# Changing a nanobody's interface with a Streptomyces DUF6415 protein

The target is a DUF6415 family natural product biosynthesis protein from Streptomyces, or possibly one domain of it. The site is a mostly helical surface where glutamates and arginines surround an uncharged patch. All structures and binding outcomes here are computed, not measured.

Target sequence: MSTSLIQEVESALYLARYEPTGERADQLRARLRERIEEFIEPASRYVDALPDNRARDVATSTVTYAGRLVTMAGPFDPVAELRLLAGSAEAVSVYAAPRDRTPRMRE

Starting nanobody: DVQLQASGGGSVQAGGSLRLSCVASQNILSISIMGWYRQVPGSQRERVALIFGEYSGAAGSVEGRFTISRDNAKNSIYLQMNNLKPEDSAVYYCRARRSRSYWGQGTQVTVSS

Predicted structure:
Amino acid sequence: MSTSLIQEVESALYLARYEPTGERADQLRARLRERIEEFIEPASRYVDALPDNRARDVATSTVTYAGRLVTMAGPFDPVAELRLLAGSAEAVSVYAAPRDRTPRMRE
Amino acid sequence: DVQLQASGGGSVQAGGSLRLSCVASQNILSISIMGWYRQVPGSQRERVALIFGEYSGAAGSVEGRFTISRDNAKNSIYLQMNNLKPEDSAVYYCRARRSRSYWGQGTQVTVSS
Repeated sequence: MSTSLIQEVESALYLARYEPTGERADQLRARLRERIEEFIEPASRYVDALPDNRARDVATSTVTYAGRLVTMAGPFDPVAELRLLAGSAEAVSVYAAPRDRTPRMRE
Repeated sequence: DVQLQASGGGSVQAGGSLRLSCVASQNILSISIMGWYRQVPGSQRERVALIFGEYSGAAGSVEGRFTISRDNAKNSIYLQMNNLKPEDSAVYYCRARRSRSYWGQGTQVTVSS
């Protein structure tokens, strides 16, 4: 897991509470959107390889929500946007990262 | 690597319509975020519209006038641009977001008053 993603999520929650607008917040929203966009394809590939069961359904919903979030115009509320981007980036990263039970070949 | 071929630009009077097309060299539309961006000289590329699976959205500046769509069988995305305004004049680029961004060649859209 990326140490910088953990720090970005923590920073987003801090800025959402104390400084939700301005250059720092704008830069962090952009970085979190970039994180989500980075994760979507590897996460989608991982999810497509899962057996068709409840775990795949949950993973599909997580990836779908993340993709929907970054494709939408999004909410105007700067606080909500920071929180949603941070939560979604963290959630989708789980499916974008290599796992102990990897596919027969690394991606 | 994916290659993207954009087409459909041109000159049109204000109020007119154009449809941009972008063909991807690989079948990635169901798993990758794709979209359209535009750039006016001296400015950074601006997001116009994104599409992922069944979900899409357009930037507020073009909301209601531009619609992004896809055709998985043709590995293509489209941008339908209606009620065009002079401020829509720009070079339009299609983009596929994979491990990094892959960009098509730009197609010029010029809207005259």

Numbering is sequential along each chain, not by an antibody scheme. Each change is made to the nanobody, on the running best, which at first is the starting design.

## The CDR loops along the helices

Carrying tyrosine in place of Ile33, valine in place of Ile51 and glutamate in place of Phe52, the complex is predicted to be far less stable than the running best. Ile33 and Phe52 originally share target Ile40, while Ile51 only grazes target Thr71. The mutant has no reliable pose. A charge on that greasy patch could be costly, but the changes can't be separated.

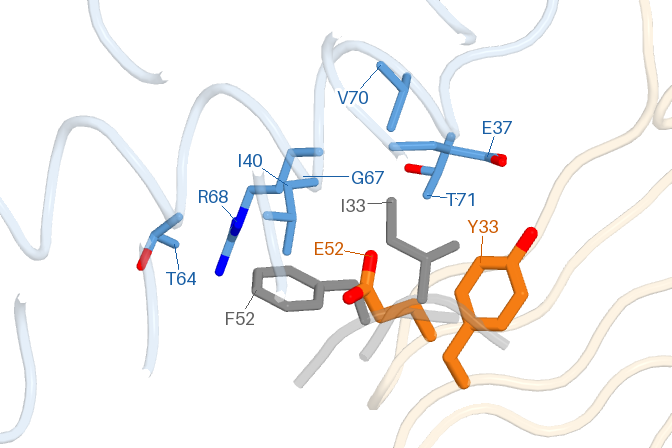
Glu52 and Tyr33 near target Glu37, Ile40 and Gly67, with old side chains gray, new ones orange and target residues blue. Each close-up shows one of several predicted models, with close polar atoms joined by dashes; the text goes by what most predictions agree on, which may be fewer bonds.

Looking at asparagine in place of Ser32 and aspartate in place of Arg98, the predicted verdict is strongly unfavorable. Both original residues bond to target Glu41, by a hydrogen bond and a salt bridge respectively. No dependable pose emerges, perhaps because aspartate would repel that glutamate.

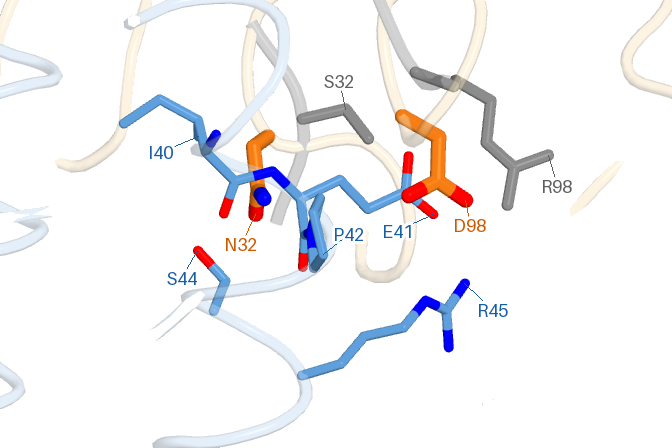
Asp98 and Asn32, laid onto the earlier pose, near target Glu41 and Arg45.

Leucine in place of Ile31, isoleucine in place of Leu50 and glutamine in place of Ser56 likely make a much looser binder. In the running best, Ile31 lies against target Glu41, Ser44 and Arg45, Leu50 rests on target Thr71, and Ser56 brushes it. The changes look mild, and with the pose uncertain, contacts offer no explanation.

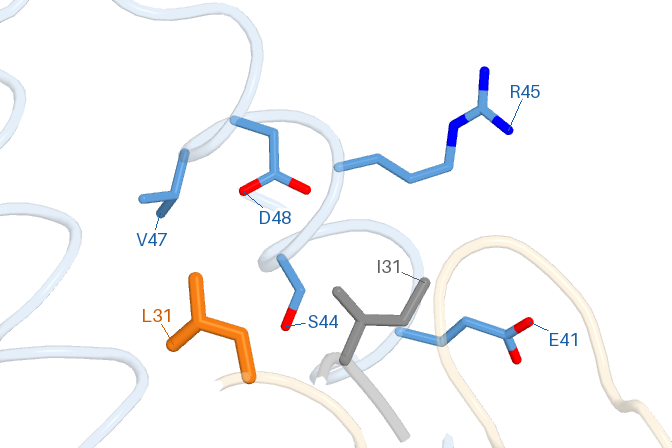
Leu31 near target Glu41, Ser44 and Arg45.

With serine in place of Ile31, alanine in place of Ile51 and glutamine in place of Arg95, the modelled complex appears far less stable. Both isoleucines give way to smaller residues, and neutral glutamine cannot reproduce Arg95's salt bridge to target Glu37. Any of these could contribute, as the mutant finds no convincing placement.

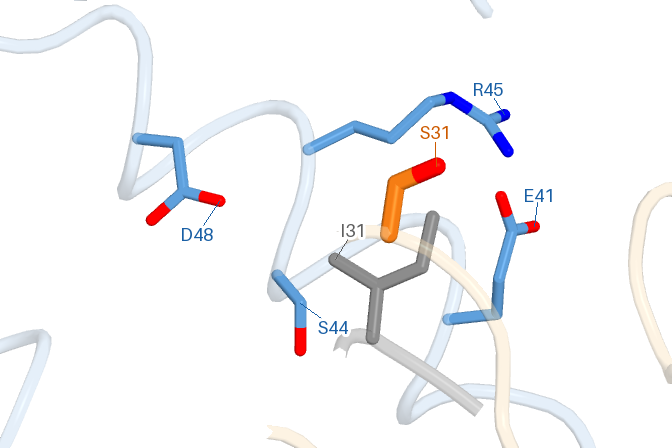
Ser31 near target Glu41, Ser44 and Arg45.

## CDR2 and its neighbors

For histidine in place of Leu50, the computed verdict is strongly unfavorable. This change alone leaves the nanobody without a trustworthy pose. Leucine covers target Thr71, whose methyl group offers a nonpolar contact, and I infer that a flat, polar ring fits there poorly.

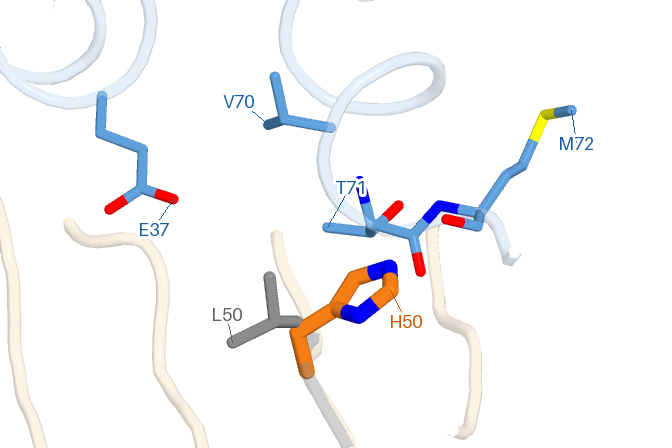
His50, laid onto the earlier pose, near target Val70 and Thr71.

Tryptophan in place of Ile31, serine in place of Tyr55 and leucine in place of Ser56 are expected to give a looser binder. Trp31 keeps only target Ser44. Ser55 gives up the tyrosine's packing on target Thr64 and Arg68, and Leu56 makes no lasting contact.

Elsewhere, hydrogen bonds from Ser32 to target Glu41 and from Gly57 to the target Thr71 backbone disappear, as does Ile33's contact with target Ile40. Arg97 gains a salt bridge to target Glu37 and Ser99 a backbone hydrogen bond to target Glu41, apparently too little to compensate.

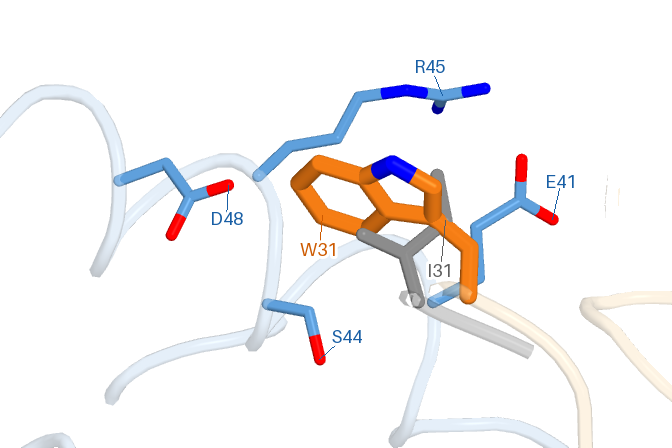
Trp31 near target Glu41, Ser44 and Arg45.

Carrying tyrosine in place of Phe52, aspartate in place of Tyr55 and glutamine in place of Arg95, the complex is predicted to be much less stable. Phe52 normally sits over target Ile40 and Gly67, where an added hydroxyl might lack room. The mutant also drops the ring at 55 and the charge at 95, and its pose is unresolved.

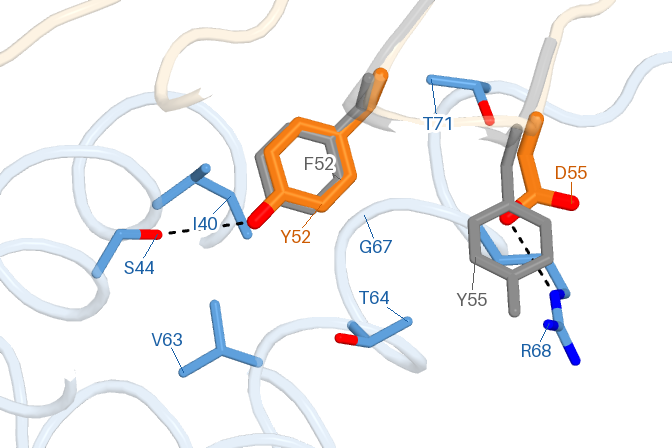
Tyr52 and Asp55 near target Ile40, Thr64, Gly67 and Arg68.

Looking at tryptophan in place of Phe52 and glutamine in place of Arg97, the predicted verdict is heavily unfavorable. Arg97 pairs with target Glu34 and lies along target Glu37 and Glu38. Losing that charge or crowding target Gly67 might explain why no credible pose remains.

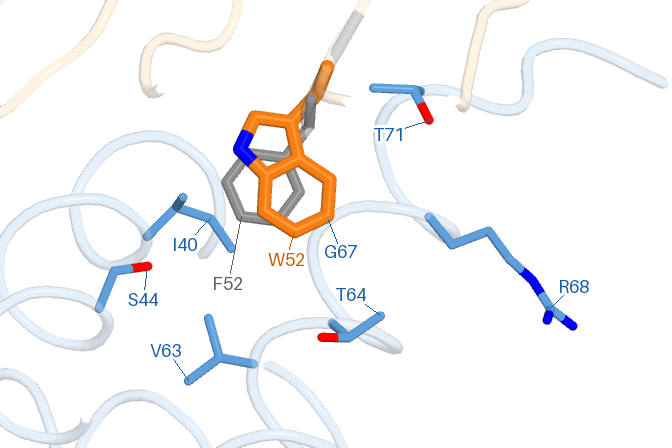
Trp52 near target Ile40, Val63 and Gly67.

Lysine in place of Tyr55 and arginine in place of Gly57 likely loosen binding greatly, according to the prediction. The pose is again uncertain. Lysine would bring like charge to target Arg68, where tyrosine packed, and replacing the flexible glycine could strain its backbone hydrogen bond to target Thr71.

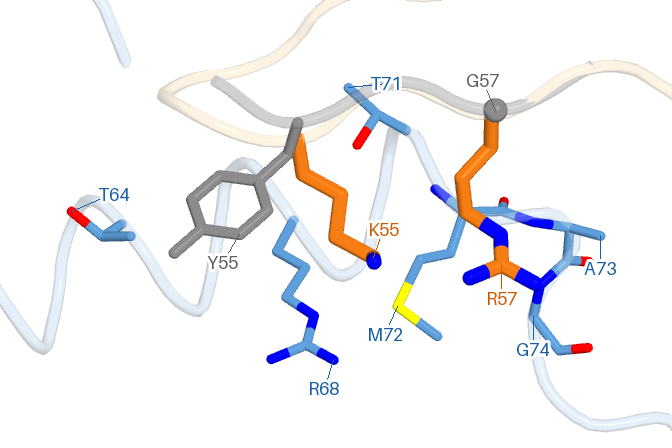
Lys55 and Arg57, laid onto the earlier pose, near target Arg68 and Thr71.

## Around target Glu41

With valine in place of both Ile31 and Ile33, the modelled complex appears more stable, and this mutant becomes the running best. Val31 keeps target Glu41 and Ser44, though not Arg45, and Val33 keeps target Glu37 and Ile40. Valine retains isoleucine's branching with one carbon fewer, so a snugger fit is plausible, though neither change is tested alone.

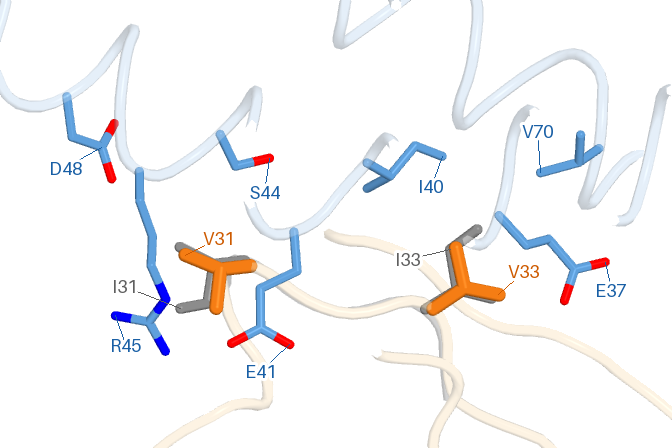
Val31 and Val33 near target Glu37, Ile40, Glu41 and Ser44.

For aspartate in place of Glu54, serine in place of Ala58 and leucine in place of Arg98, the computed verdict is favorable, and all three carry forward. Position 54 still has no steady partner, and 58 still just skims target Ala73. Leu98 packs against target Glu41 without the salt bridge, and Ser32's hydrogen bond goes too. Removing Arg98's repulsion with target Arg45 may outweigh those losses, though credit belongs to the set.

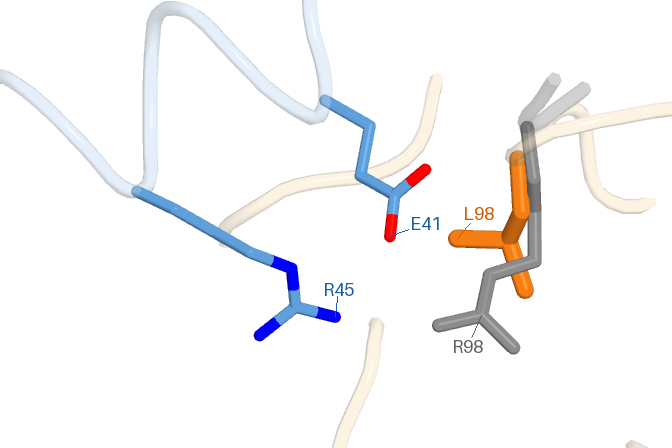
Leu98 near target Glu41 and Arg45.

## CDR2 and the CDR3 arginines

Valine in place of Ile51 is expected to make a far looser binder than the running best. Both residues only graze target Thr71, so direct contacts don't explain it. The pose shifts, which suggests that isoleucine helps hold CDR2 in shape.

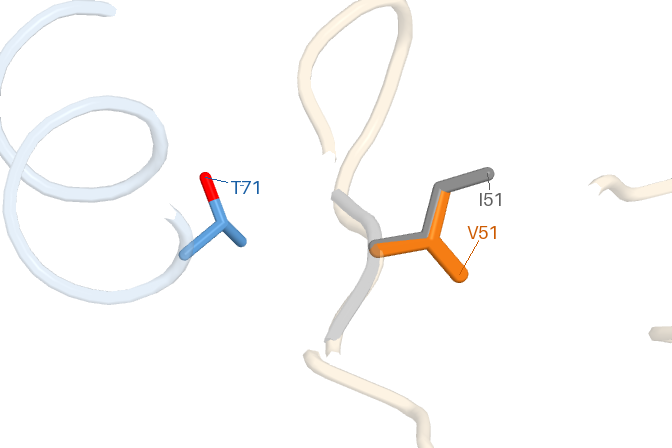
Val51 near target Thr71.

Carrying lysine in place of Gly53, the complex is predicted to be more stable, making this the running best. Glycine had no steady contact, whereas the long lysine hydrogen-bonds to target Thr64. That bond plausibly drives the gain, despite Phe52 losing a contact with target Val63.

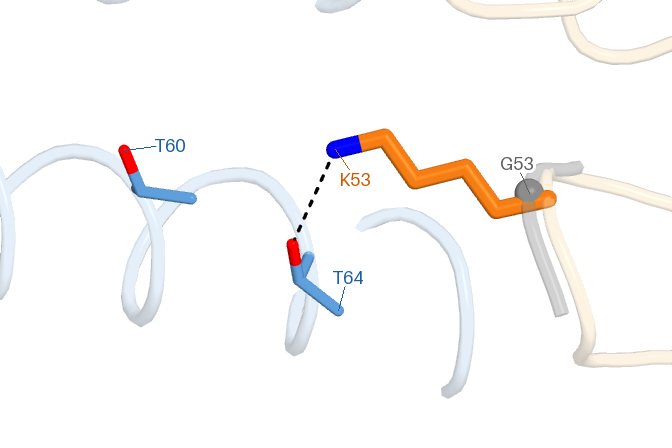
Lys53 near target Thr60 and Thr64.

Looking at tyrosine in place of Ile51, leucine in place of Phe52 and phenylalanine in place of Tyr55, the predicted verdict is strongly unfavorable. The mutant can't be placed reliably. It alters the sensitive position 51 together with the rings covering target Ile40, Gly67, Thr64 and Arg68, so the cause stays open.

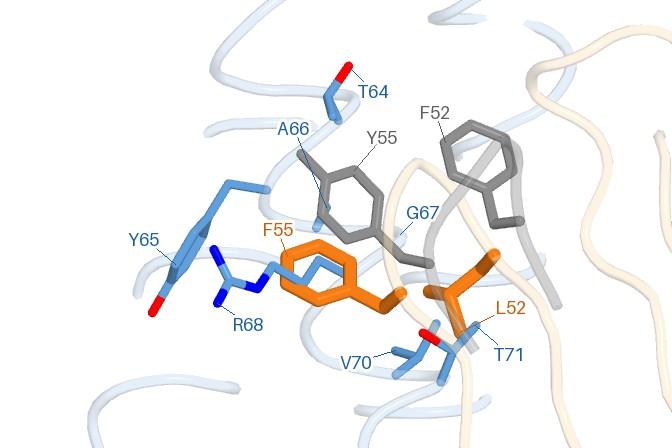
Leu52 and Phe55, laid onto the earlier pose, near target Thr64, Gly67 and Arg68.

Aspartate in place of Ser56 and lysine in place of Arg95 likely give a looser binder in the model. Lys95 preserves the salt bridge to target Glu37, and Asp56, like serine, hardly reaches target Thr71. Lys53, however, loses its hydrogen bond to target Thr64, which may account for the decline.

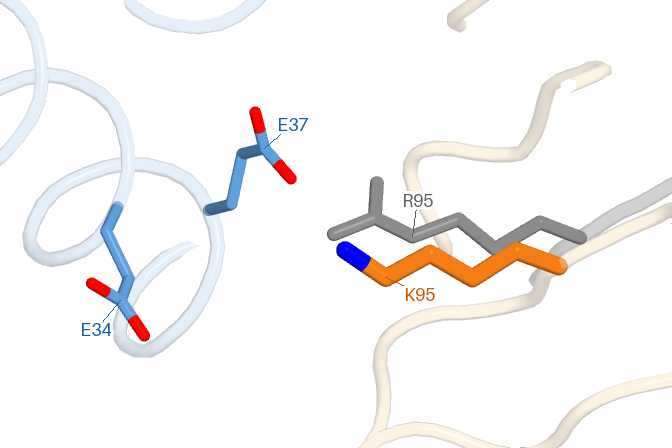
Lys95 near target Glu34 and Glu37.

With lysine in place of both Ile51 and Arg97, the modelled complex appears far less stable and lacks a dependable pose. In the running best, Arg97 packs along target Glu37 and Glu38. Lysine keeps its charge but not its flat tip, and a charge at 51 could unsettle CDR2.

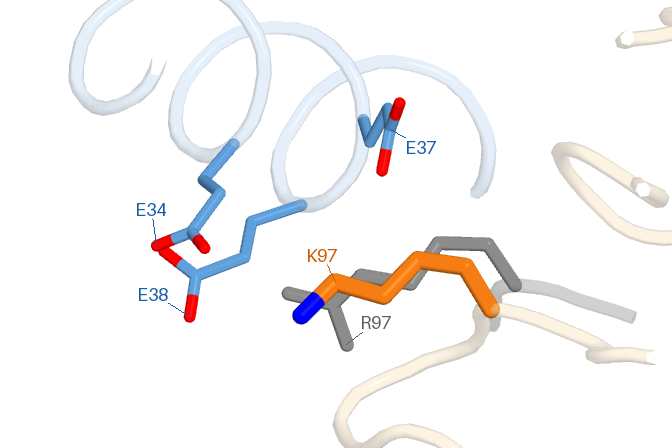
Lys97 near target Glu34, Glu37 and Glu38.

## The interface as a whole

The best design carries Val31, Val33, Lys53, Asp54, Ser58 and Leu98. It is predicted to bind far better than the start, with a confidently modelled interface in which Val31 also reaches target Arg45.

Final nanobody: DVQLQASGGGSVQAGGSLRLSCVASQNILSVSVMGWYRQVPGSQRERVALIFKDYSGSAGSVEGRFTISRDNAKNSIYLQMNNLKPEDSAVYYCRARLSRSYWGQGTQVTVSS

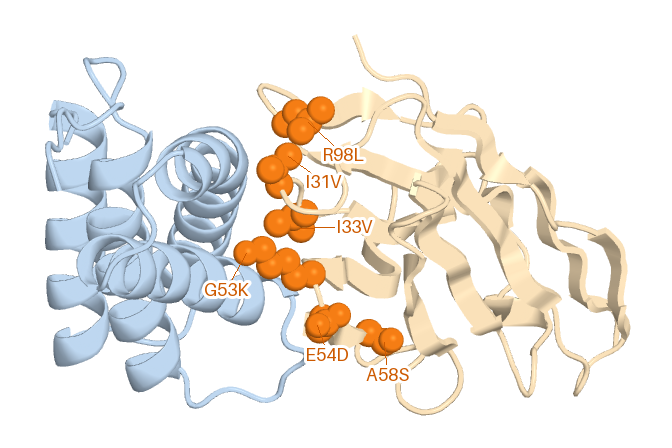
The final complex, with the target pale blue, the nanobody pale orange and changed side chains as orange spheres.

The predictions favor compact nonpolar side chains around target Ile40 and Glu41: valines at 31 and 33, with leucine at 98. In CDR2, they favor Leu50 on target Thr71, Gly57 bonded to that residue's backbone, Phe52 over target Ile40 and Gly67, Tyr55 on target Thr64 and Arg68, and Lys53 donating a hydrogen bond to target Thr64. Arginines at 95 and 97 suit the acidic patch at target Glu37 and Glu38.

They argue most directly against histidine at 50 and against shortening Ile51, little as it touches the target. Replacing the CDR2 rings, Gly57, Arg95 or Arg97, or putting an acid opposite target Glu41, also looks risky, though that evidence comes only from combined changes.